# Fitting a helical minibinder to a C2 domain

A tryptophan on a strand of the target, a C2 domain-containing protein from Cupressales, marks the site. An acidic loop lies nearby, and neighbouring strands carry two leucines and a lysine.

Target sequence: MSKCVKVKVVKGNNLVVRDFFSRSSDPYVLLKLGPNLGSTRVVDKNLNPVWDEEFRFPITDFNRCSSLQLQVWDKDTVFGIDCLDPDDYMGEAVIDLKPLVKGDGFPAQGKVVLYASEGNCLFKDSVIVEHAEGKRVQDVCLRLRNVKSGLLYLQLEWTL

Starting binder, 88 residues: SRAAFQERLSQIFDAVMRNKARQMKRAKASGKNSKRKQRRVKRQFKRFIELFVEALRSGSQRALRRLLRYARSLDRSAFSPADLAVLQ

Co-folded model of the target and the binder:
């Protein structure tokens, strides 16, 4: 069994409007973990989309792929009045996976707490829990950057 | 192979992101034309993302060639020699 990070893109919340006429957006998520790439399906006209979509990223050199990058985009762009700035971009986030995939030294109680801070994209504290056979899970709520609003919810899993 | 195709896309993405960052830095430092230049860089990156997603979703060599042609048309002075090699 090869080392694998599973990323479940659960949902977005309070995403920015990018379609002026519908007052909504058609969001999808791009994922990048080193050479591993993924794209969710598009959820039409929804600022609180539920994707529940899973991506399996086999990891052969974790030193090069420890930072998960996410971008949220609007599929449809509305051609508007000249003074409008048509922007499909709905924000981005990064999460450091090193605590999830840490080899030696995981605490005996099976929990590691990652605190939300100005230095990371966590909107709230996140807990890594270790289960049987070294499986680790982490629920994550990320604050989208470079936009006025938006949260992205993920579930991460590490297996050996 | 699919893995090789995705690795190629990932390398192209990284090269273009470095190009975007350098162009944006220069645009922010350009004085009276700063806003206009920043908007142009953002528009170029938006177009890149559209072509990138098409290549990623399709797995198509045609889509990859379109993506590469577009990436090569970006400001060459904002690529390092190593990045230019990725785009050949």
């Amino acid at each position: 069994m090869s080392k694998c990070v599973k990323v479940k893109v659960v949902k977005g919340n309070n995403l920015v409007v990018r379609d002026f006429f519908s007052r909504s957006s058609d969001p999808y998520v791009l994922l990048k973990l080193g050479p591993n790439l993924g794209s969710t399906r598009v959820v039409d006209k929804n600022l609180n989309p539920v994707w529940d979509e899973e991506f399996r990223f086999p990891i052969t050199d974790f030193n090069r792929c420890s930072s998960l990058q996410l971008q949220v985009w609007d599929k449809d762009t509305v051609f508007g009045i000249d003074c409008l700035d048509p922007d499909d971009y709905m924000g981005e986030a990064v999460i450091d996976l090193k605590p999830l995939v840490k080899g030696d030294g995981f605490p005996a109680q099976g929990k590691v707490v990652l605190y939300a801070s100005e230095g990371n994209c966590l909107f709230k504290d996140s807990v890594i829990v270790e289960h049987a056979e070294g499986k680790r899970v982490q629920d994550v709520c990320l604050r989208l950057r470079n936009v006025k609003s938006g949260l992205l919810y993920l579930q991460l899993e590490w297996t050996l | 192979s699919r893995a090789a195709f995705q690795e190629r896309l990932s390398q192209i993405f990284d090269a273009v992101m470095r190009n975007k960052a350098r162009q944006m830095k220069r645009a922010k430092a350009s004085g009276k034309n700063s806003k206009r230049k920043q908007r142009r860089v953002k528009r170029q990156f938006k177009r890149f993302i559209e072509l990138f997603v098409e290549a990623l979703r399709s797995g198509s060599q045609r889509a990859l060639r379109r993506l590469l042609r577009y990436a090569r048309s970006l400001d060459r002075s904002a690529f390092s020699p190593a990045d230019l090699a990725v785009l050949q």

All structures and changes in binding here come from computation, not experiment. Each step mutates the working design, the best so far. Residues belong to the binder unless marked as the target's.

## The strands and an adjoining loop

Problem 1. In helix 1, Gln6 hydrogen-bonds to the backbone of target Leu37; in helix 2, Leu56 rests on target Leu37 and Gly38. Is Gln6Arg + Leu56Phe an upgrade or a downgrade for binding?

Solution. A predicted downgrade. Phe56 additionally reaches target Ser39, but Arg6 loses the hydrogen bond, which may outweigh the added contact.

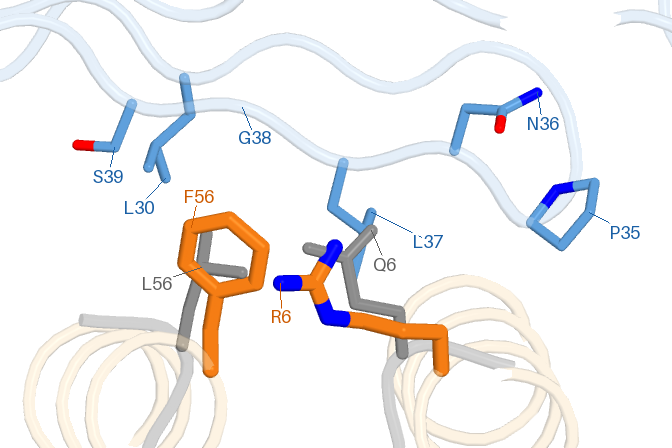
Gln6Arg + Leu56Phe, with old side chains gray, new ones orange, and target residues, including Leu37 and Ser39, blue. Here and below, any dashes link polar atoms that lie close in one sampled model; the text goes by what most predictions agree on, which may be fewer bonds.

Problem 2. Phe13 in helix 1 lies against target Lys32, and Phe45 in helix 2 against target Trp73. Does Phe13Leu + Phe45Tyr improve recognition?

Solution. No; predicted recognition is about the same, and neither mutation is kept. Both replacements retain their partners, apparently offering comparable nonpolar surface.

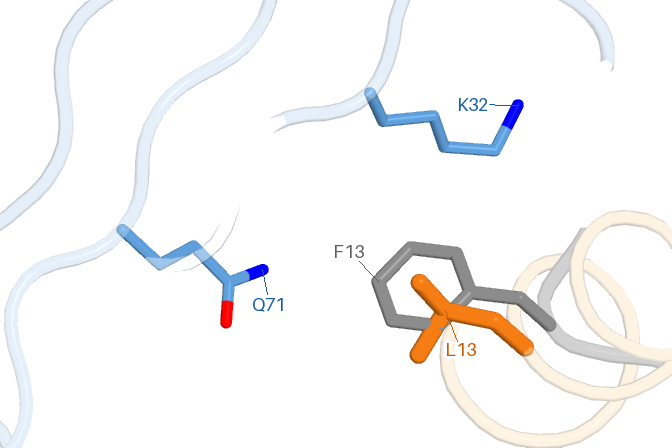
Phe13Leu beside target Lys32 and Gln71.

Problem 3. Phe13 covers target Lys32, while Arg57 in helix 2 hydrogen-bonds to target Ser39 and the backbone of target Thr40. Would Phe13Asp + Arg57Val be a gain or a loss?

Solution. A large predicted loss. The binder cannot be placed reliably, so no contacts explain it. Giving up a ring and hydrogen bonds together may be too costly.

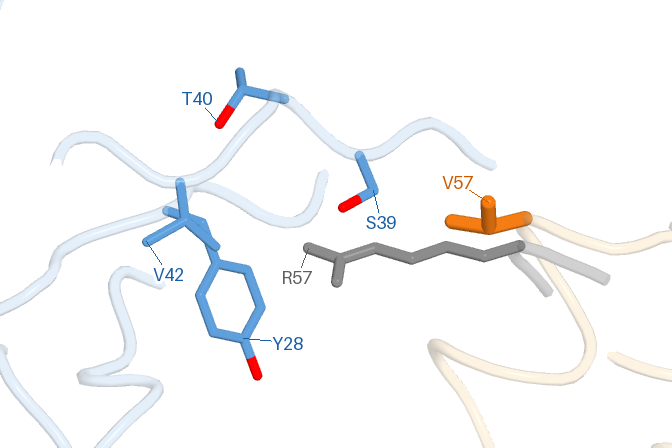
Arg57Val beside target Ser39 and Thr40.

Problem 4. Leu9 in helix 1 meets target Leu37; Ile49 in helix 2 spans target Leu30 and Trp73. Is Leu9Ile + Ile49Val an upgrade or a downgrade?

Solution. A downgrade, as modelled. Ile9 retains its partner, but Val49, one carbon smaller, loses target Leu30. Looser packing is plausible, though neither mutation is tested alone.

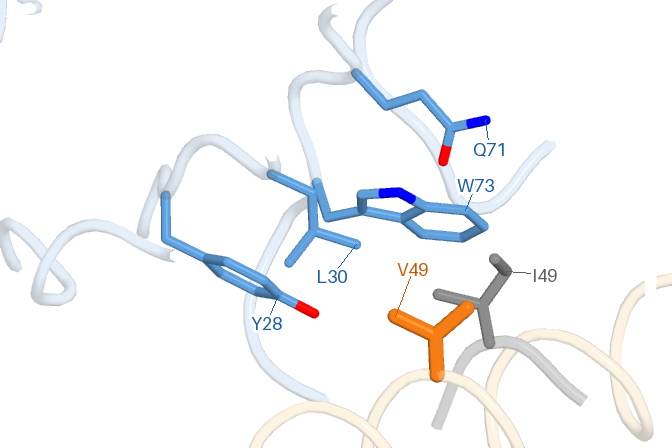
Ile49Val beside target Leu30 and Trp73.

Problem 5. Phe13 leans on target Lys32, with which Asp14 forms a salt bridge. Does Phe13Trp + Asp14Leu confer better recognition?

Solution. No, predicted recognition worsens sharply. Trp13 only grazes the target, Leu14 makes no lasting contact, and Ser10 loses its hydrogen bonds. Added bulk and lost charge may unsettle helix 1.

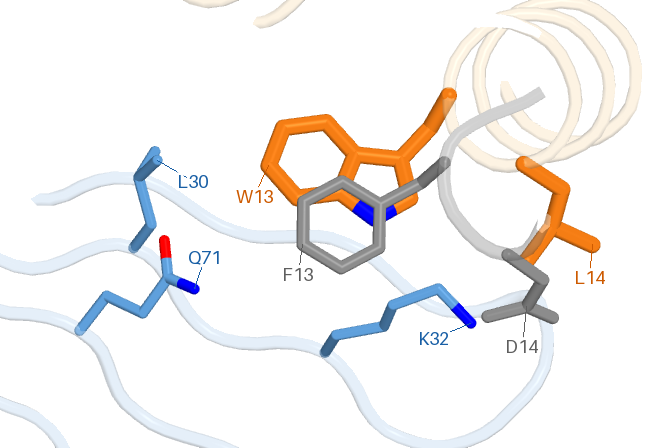
Phe13Trp + Asp14Leu near target Leu30, Lys32 and Gln71.

Problem 6. Glu7 in helix 1 just brushes Pro35 in a target loop. Would Glu7Met be a gain or a loss?

Solution. Neither, by prediction, so Glu7 stays. Methionine settles against the proline, but this peripheral contact seems to add little.

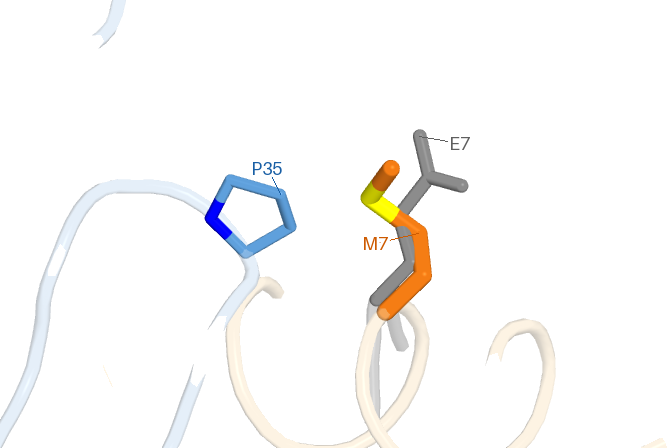
Glu7Met beside target Pro35.

## The tryptophan, the acidic loop and the periphery

Problem 7. Phe45 rests against target Trp73, near the acidic loop. Is Phe45Arg an upgrade or a downgrade?

Solution. A predicted upgrade, and it joins the working design. Arg45 keeps the tryptophan contact and adds a salt bridge to target Asp87, while Lys42 gains one to target Asp85. Arginine probably suits this spot because it can lie along a ring while offering positive charge to nearby acids.

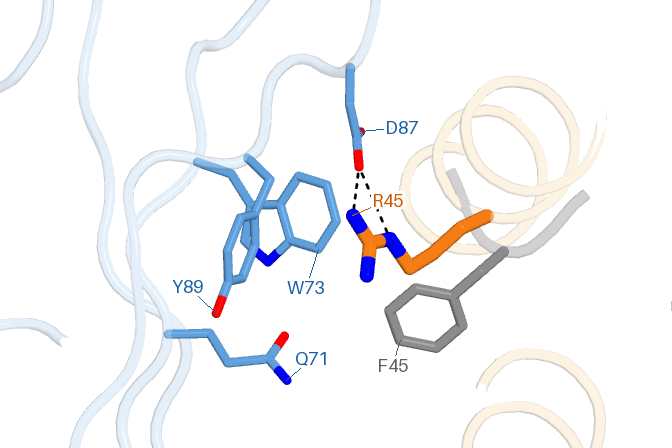
Phe45Arg among target Trp73, Asp87 and Tyr89.

Problem 8. Glu7 now lies against target Pro35, and Ile49 against target Trp73. Does Glu7Ile + Ile49Asp improve recognition?

Solution. No, computed recognition is far worse, and no trustworthy bound arrangement emerges. Since position 7 tolerates methionine, the likelier cause is aspartate, whose charge is costly to bury against nonpolar surface.

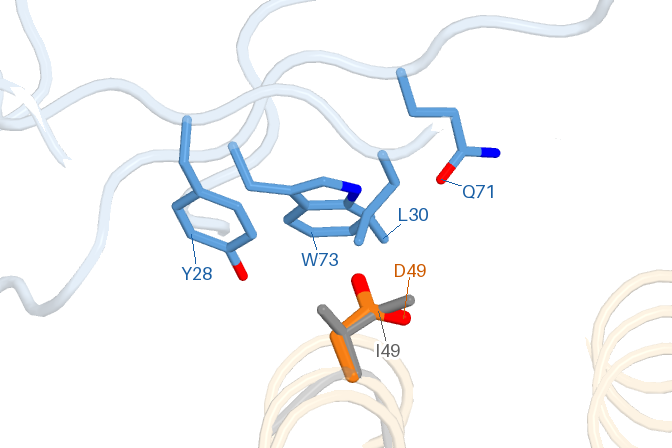
Ile49Asp, overlaid on the earlier pose, near target Leu30 and Trp73.

Problem 9. Glu54 in helix 2 has no consistent target partner. Would Glu54Ala be a gain or a loss?

Solution. Neither is predicted, and Glu54 stays. Alanine also makes no lasting contact, suggesting that this position lies outside the interface.

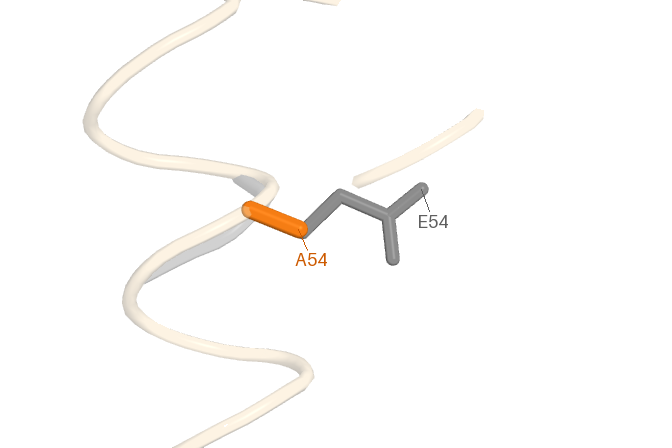
Glu54Ala, with no target residue close enough to draw.

Problem 10. Ala29 in helix 1 sits away from the target. Is Ala29Lys an upgrade or a downgrade?

Solution. Neither; a sideways move in predicted binding, and it is not kept. Lysine finds no partner, so its charge is probably too remote to help.

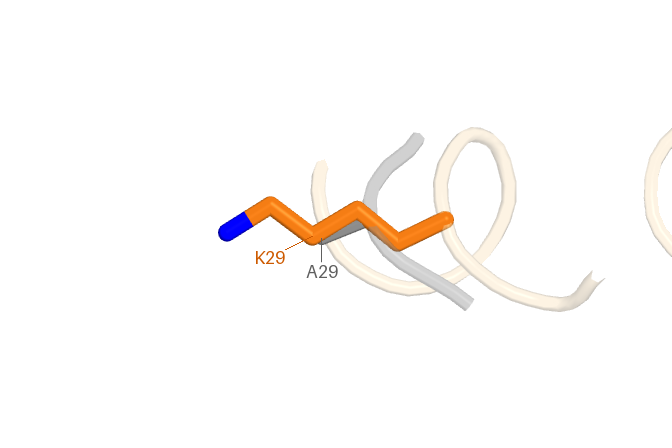
Ala29Lys, with no target residue close enough to draw.

Problem 11. Met17 in helix 1 has no regular partner; Lys42 in helix 2 pairs with target Asp85 and touches target Asp87. Does Met17Glu + Lys42Arg improve recognition?

Solution. Yes, predicted recognition improves, and both mutations enter the working design. Glu17 hydrogen-bonds to target Gln71, despite the like charge of target Glu92 nearby. Arg42 only skims the loop, but Arg43 takes over target Asp85, and Arg45 switches its salt bridge from target Asp87 to target Glu92. The gain may reflect this whole rearrangement; neither mutation can claim it alone.

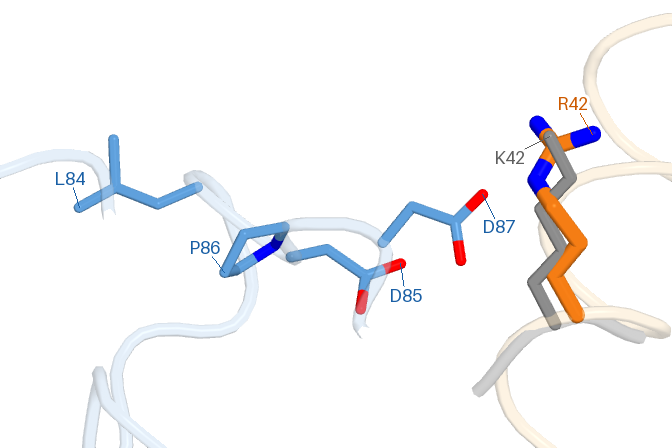
Lys42Arg beside target Asp85, Pro86 and Asp87.

## Around target Leu37 and Ser39

Problem 12. Ser10 in helix 1 nestles against target Pro35 and Leu37, hydrogen-bonding to target Lys32 and the backbone of target Gly34. Would Ser10Asn be a gain or a loss?

Solution. A large computed loss. Asn10 keeps the lysine and proline contacts but loses the other two, and the bond from Glu17 to target Gln71 disappears. Asparagine is probably too large for this niche and shifts the binder.

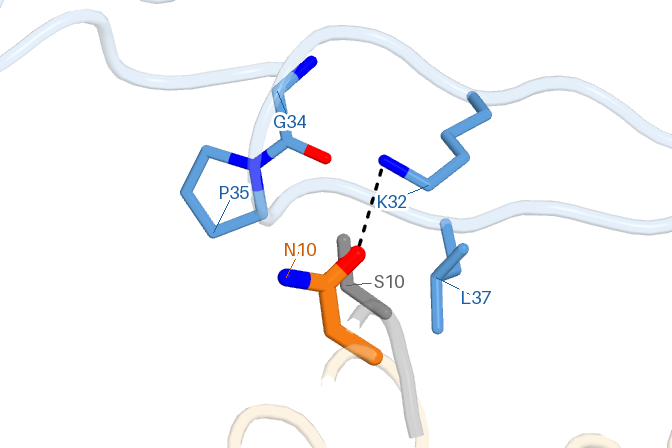
Ser10Asn among target Lys32, Gly34, Pro35 and Leu37.

Problem 13. Leu9 touches target Leu37, and Arg57 hydrogen-bonds to target Ser39 and Thr40. Is Leu9Tyr + Arg57Tyr an upgrade or a downgrade?

Solution. A steep predicted downgrade. Tyr9 scarcely reaches the leucine, while Tyr57 bonds to the serine's backbone and loses the threonine. A ring may fit position 9 poorly, though either mutation could contribute.

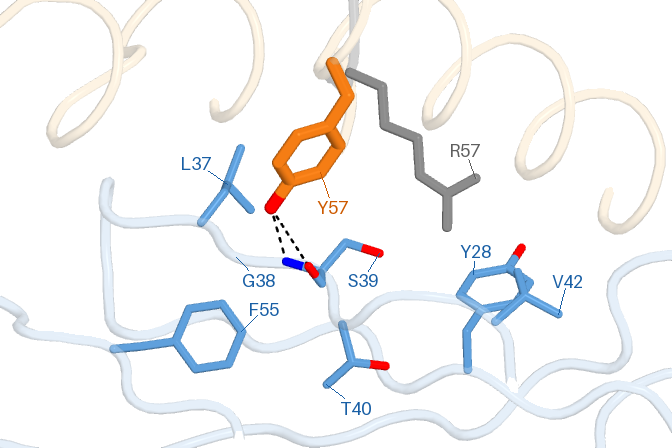
Arg57Tyr near target Tyr28, Ser39 and Thr40.

Problem 14. Arg57 holds those same two hydrogen bonds; Gln61 in helix 3 has no stable contact. Does Arg57Asp + Gln61Glu confer better recognition?

Solution. No; modelled recognition is essentially unaffected, and the working design stands. Asp57 merely brushes target Ser39, and Glu61 finds no partner. The arginine's hydrogen bonds thus appear dispensable, which shifts suspicion toward Phe13Asp in step 3 and Leu9Tyr in step 13.

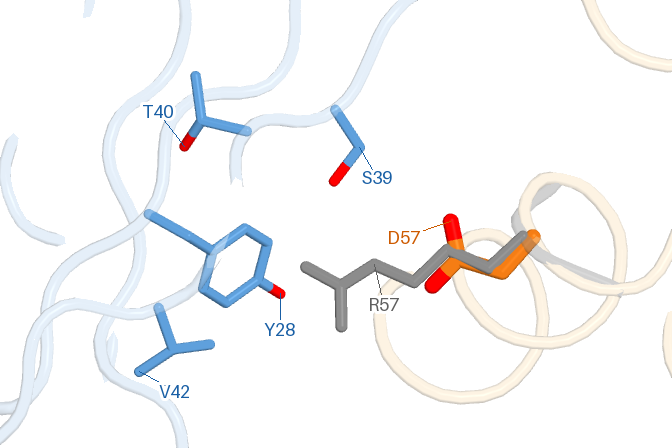
Arg57Asp near target Ser39 and Thr40.

Problem 15. Phe52 in helix 2 presses on target Leu37. Would Phe52Asp be a gain or a loss?

Solution. A large predicted loss, leaving no dependable picture of the complex. Replacing the ring with a charge likely spoils the hydrophobic cover over that leucine, and might disturb the binder's fold.

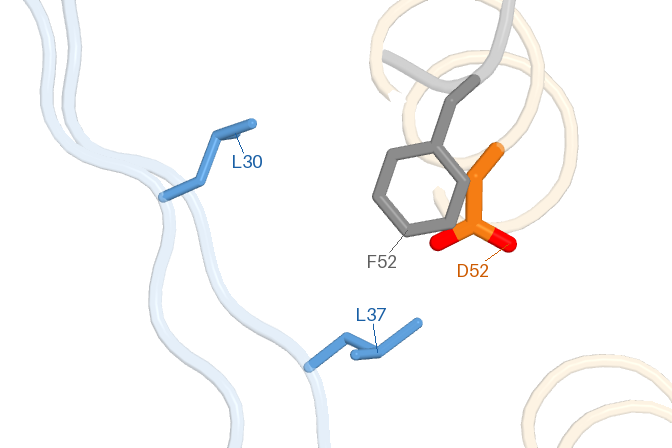
Phe52Asp near target Leu30 and Leu37.

## The two flanks of the site

Problem 16. Leu9 contacts target Leu37, while Arg42 lightly touches target Asp87. Is Leu9Trp + Arg42Tyr an upgrade or a downgrade?

Solution. A severe downgrade, as computed. Tyr42 gains contacts, including target Trp73 and Tyr89, but Trp9 hardly meets target Leu37, and Gln6 and Ser10 let go of it. Arg43 also loses its salt bridge. Bulk at position 9 may pry helix 1 away.

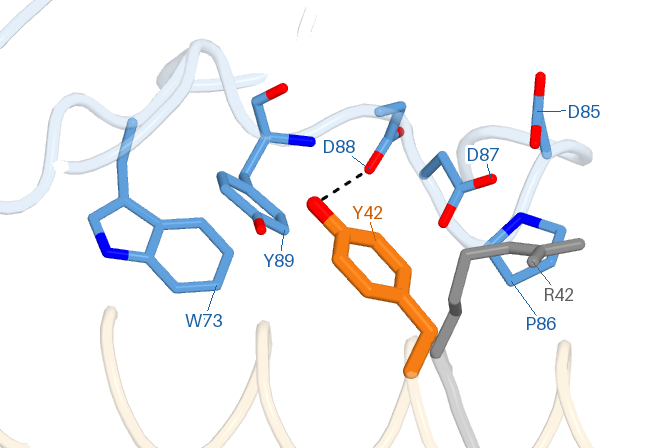
Arg42Tyr among target Trp73, Pro86, Asp88 and Tyr89.

Problem 17. Asp14 forms its salt bridge with target Lys32, and Arg42 skims target Asp87. Does Asp14Gln + Arg42His improve recognition?

Solution. No, predicted recognition worsens greatly. His42 hydrogen-bonds to the acidic loop, but Gln14 cannot form the salt bridge, and Ser10 loses its hydrogen bonds. The echo of step 5 suggests that Asp14 holds helix 1 in place, although neither step isolates it.

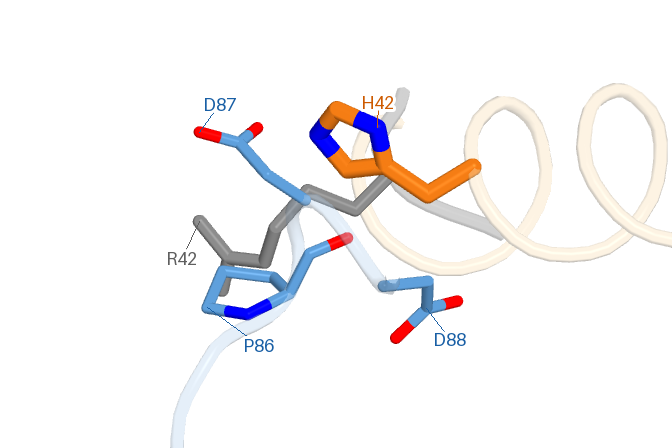
Arg42His beside target Pro86, Asp87 and Asp88.

Problem 18. Leu9 rests on target Leu37, and Arg57 bonds to target Ser39 and Thr40. Would Leu9Ile + Arg57Tyr be a gain or a loss?

Solution. A large loss is predicted, with placement too uncertain for contacts to explain it. Each mutation appears in an earlier losing pair, so either or both may be responsible.

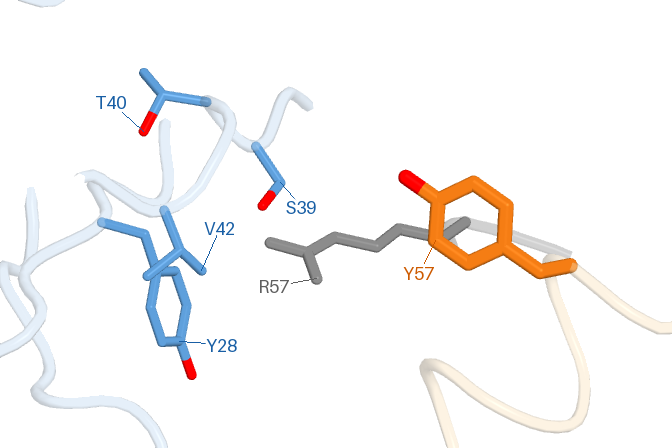
Arg57Tyr, overlaid on the earlier pose, near target Ser39 and Thr40.

## The whole interface

The best design carries Met17Glu + Lys42Arg + Phe45Arg. Its interface is modelled with confidence, and its predicted binding is far better than the starting binder's.

Final sequence: SRAAFQERLSQIFDAVERNKARQMKRAKASGKNSKRKQRRVRRQRKRFIELFVEALRSGSQRALRRLLRYARSLDRSAFSPADLAVLQ

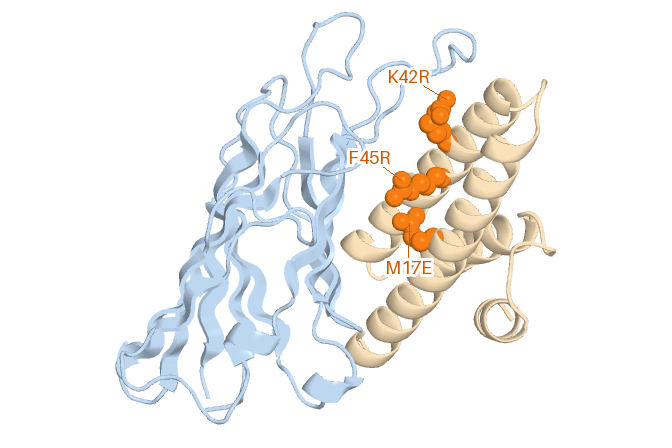
The final complex, with the target pale blue, the binder pale orange, and side chains that differ from the start as orange spheres.

The predictions favor a hydrophobic centre: Leu9, Phe52 and Leu56 around target Leu37, and Ile49 across target Leu30 and Trp73. Around target Lys32, they favor a small serine at 10, a nonpolar side chain at 13 and an acid at 14. They also favor arginine at 45, serving both the tryptophan and nearby acids, and the pair of Glu17, which reaches target Gln71, and Arg42. Positions 7, 29, 54, 57 and 61 each tolerate at least one substitution.

The predictions argue against aspartate at the hydrophobic positions, enlarging Ser10, replacing Leu9 and neutralizing Asp14, though much of that evidence comes from paired mutations. Extra contacts on the acidic loop are not expected to make up for loosening helix 1.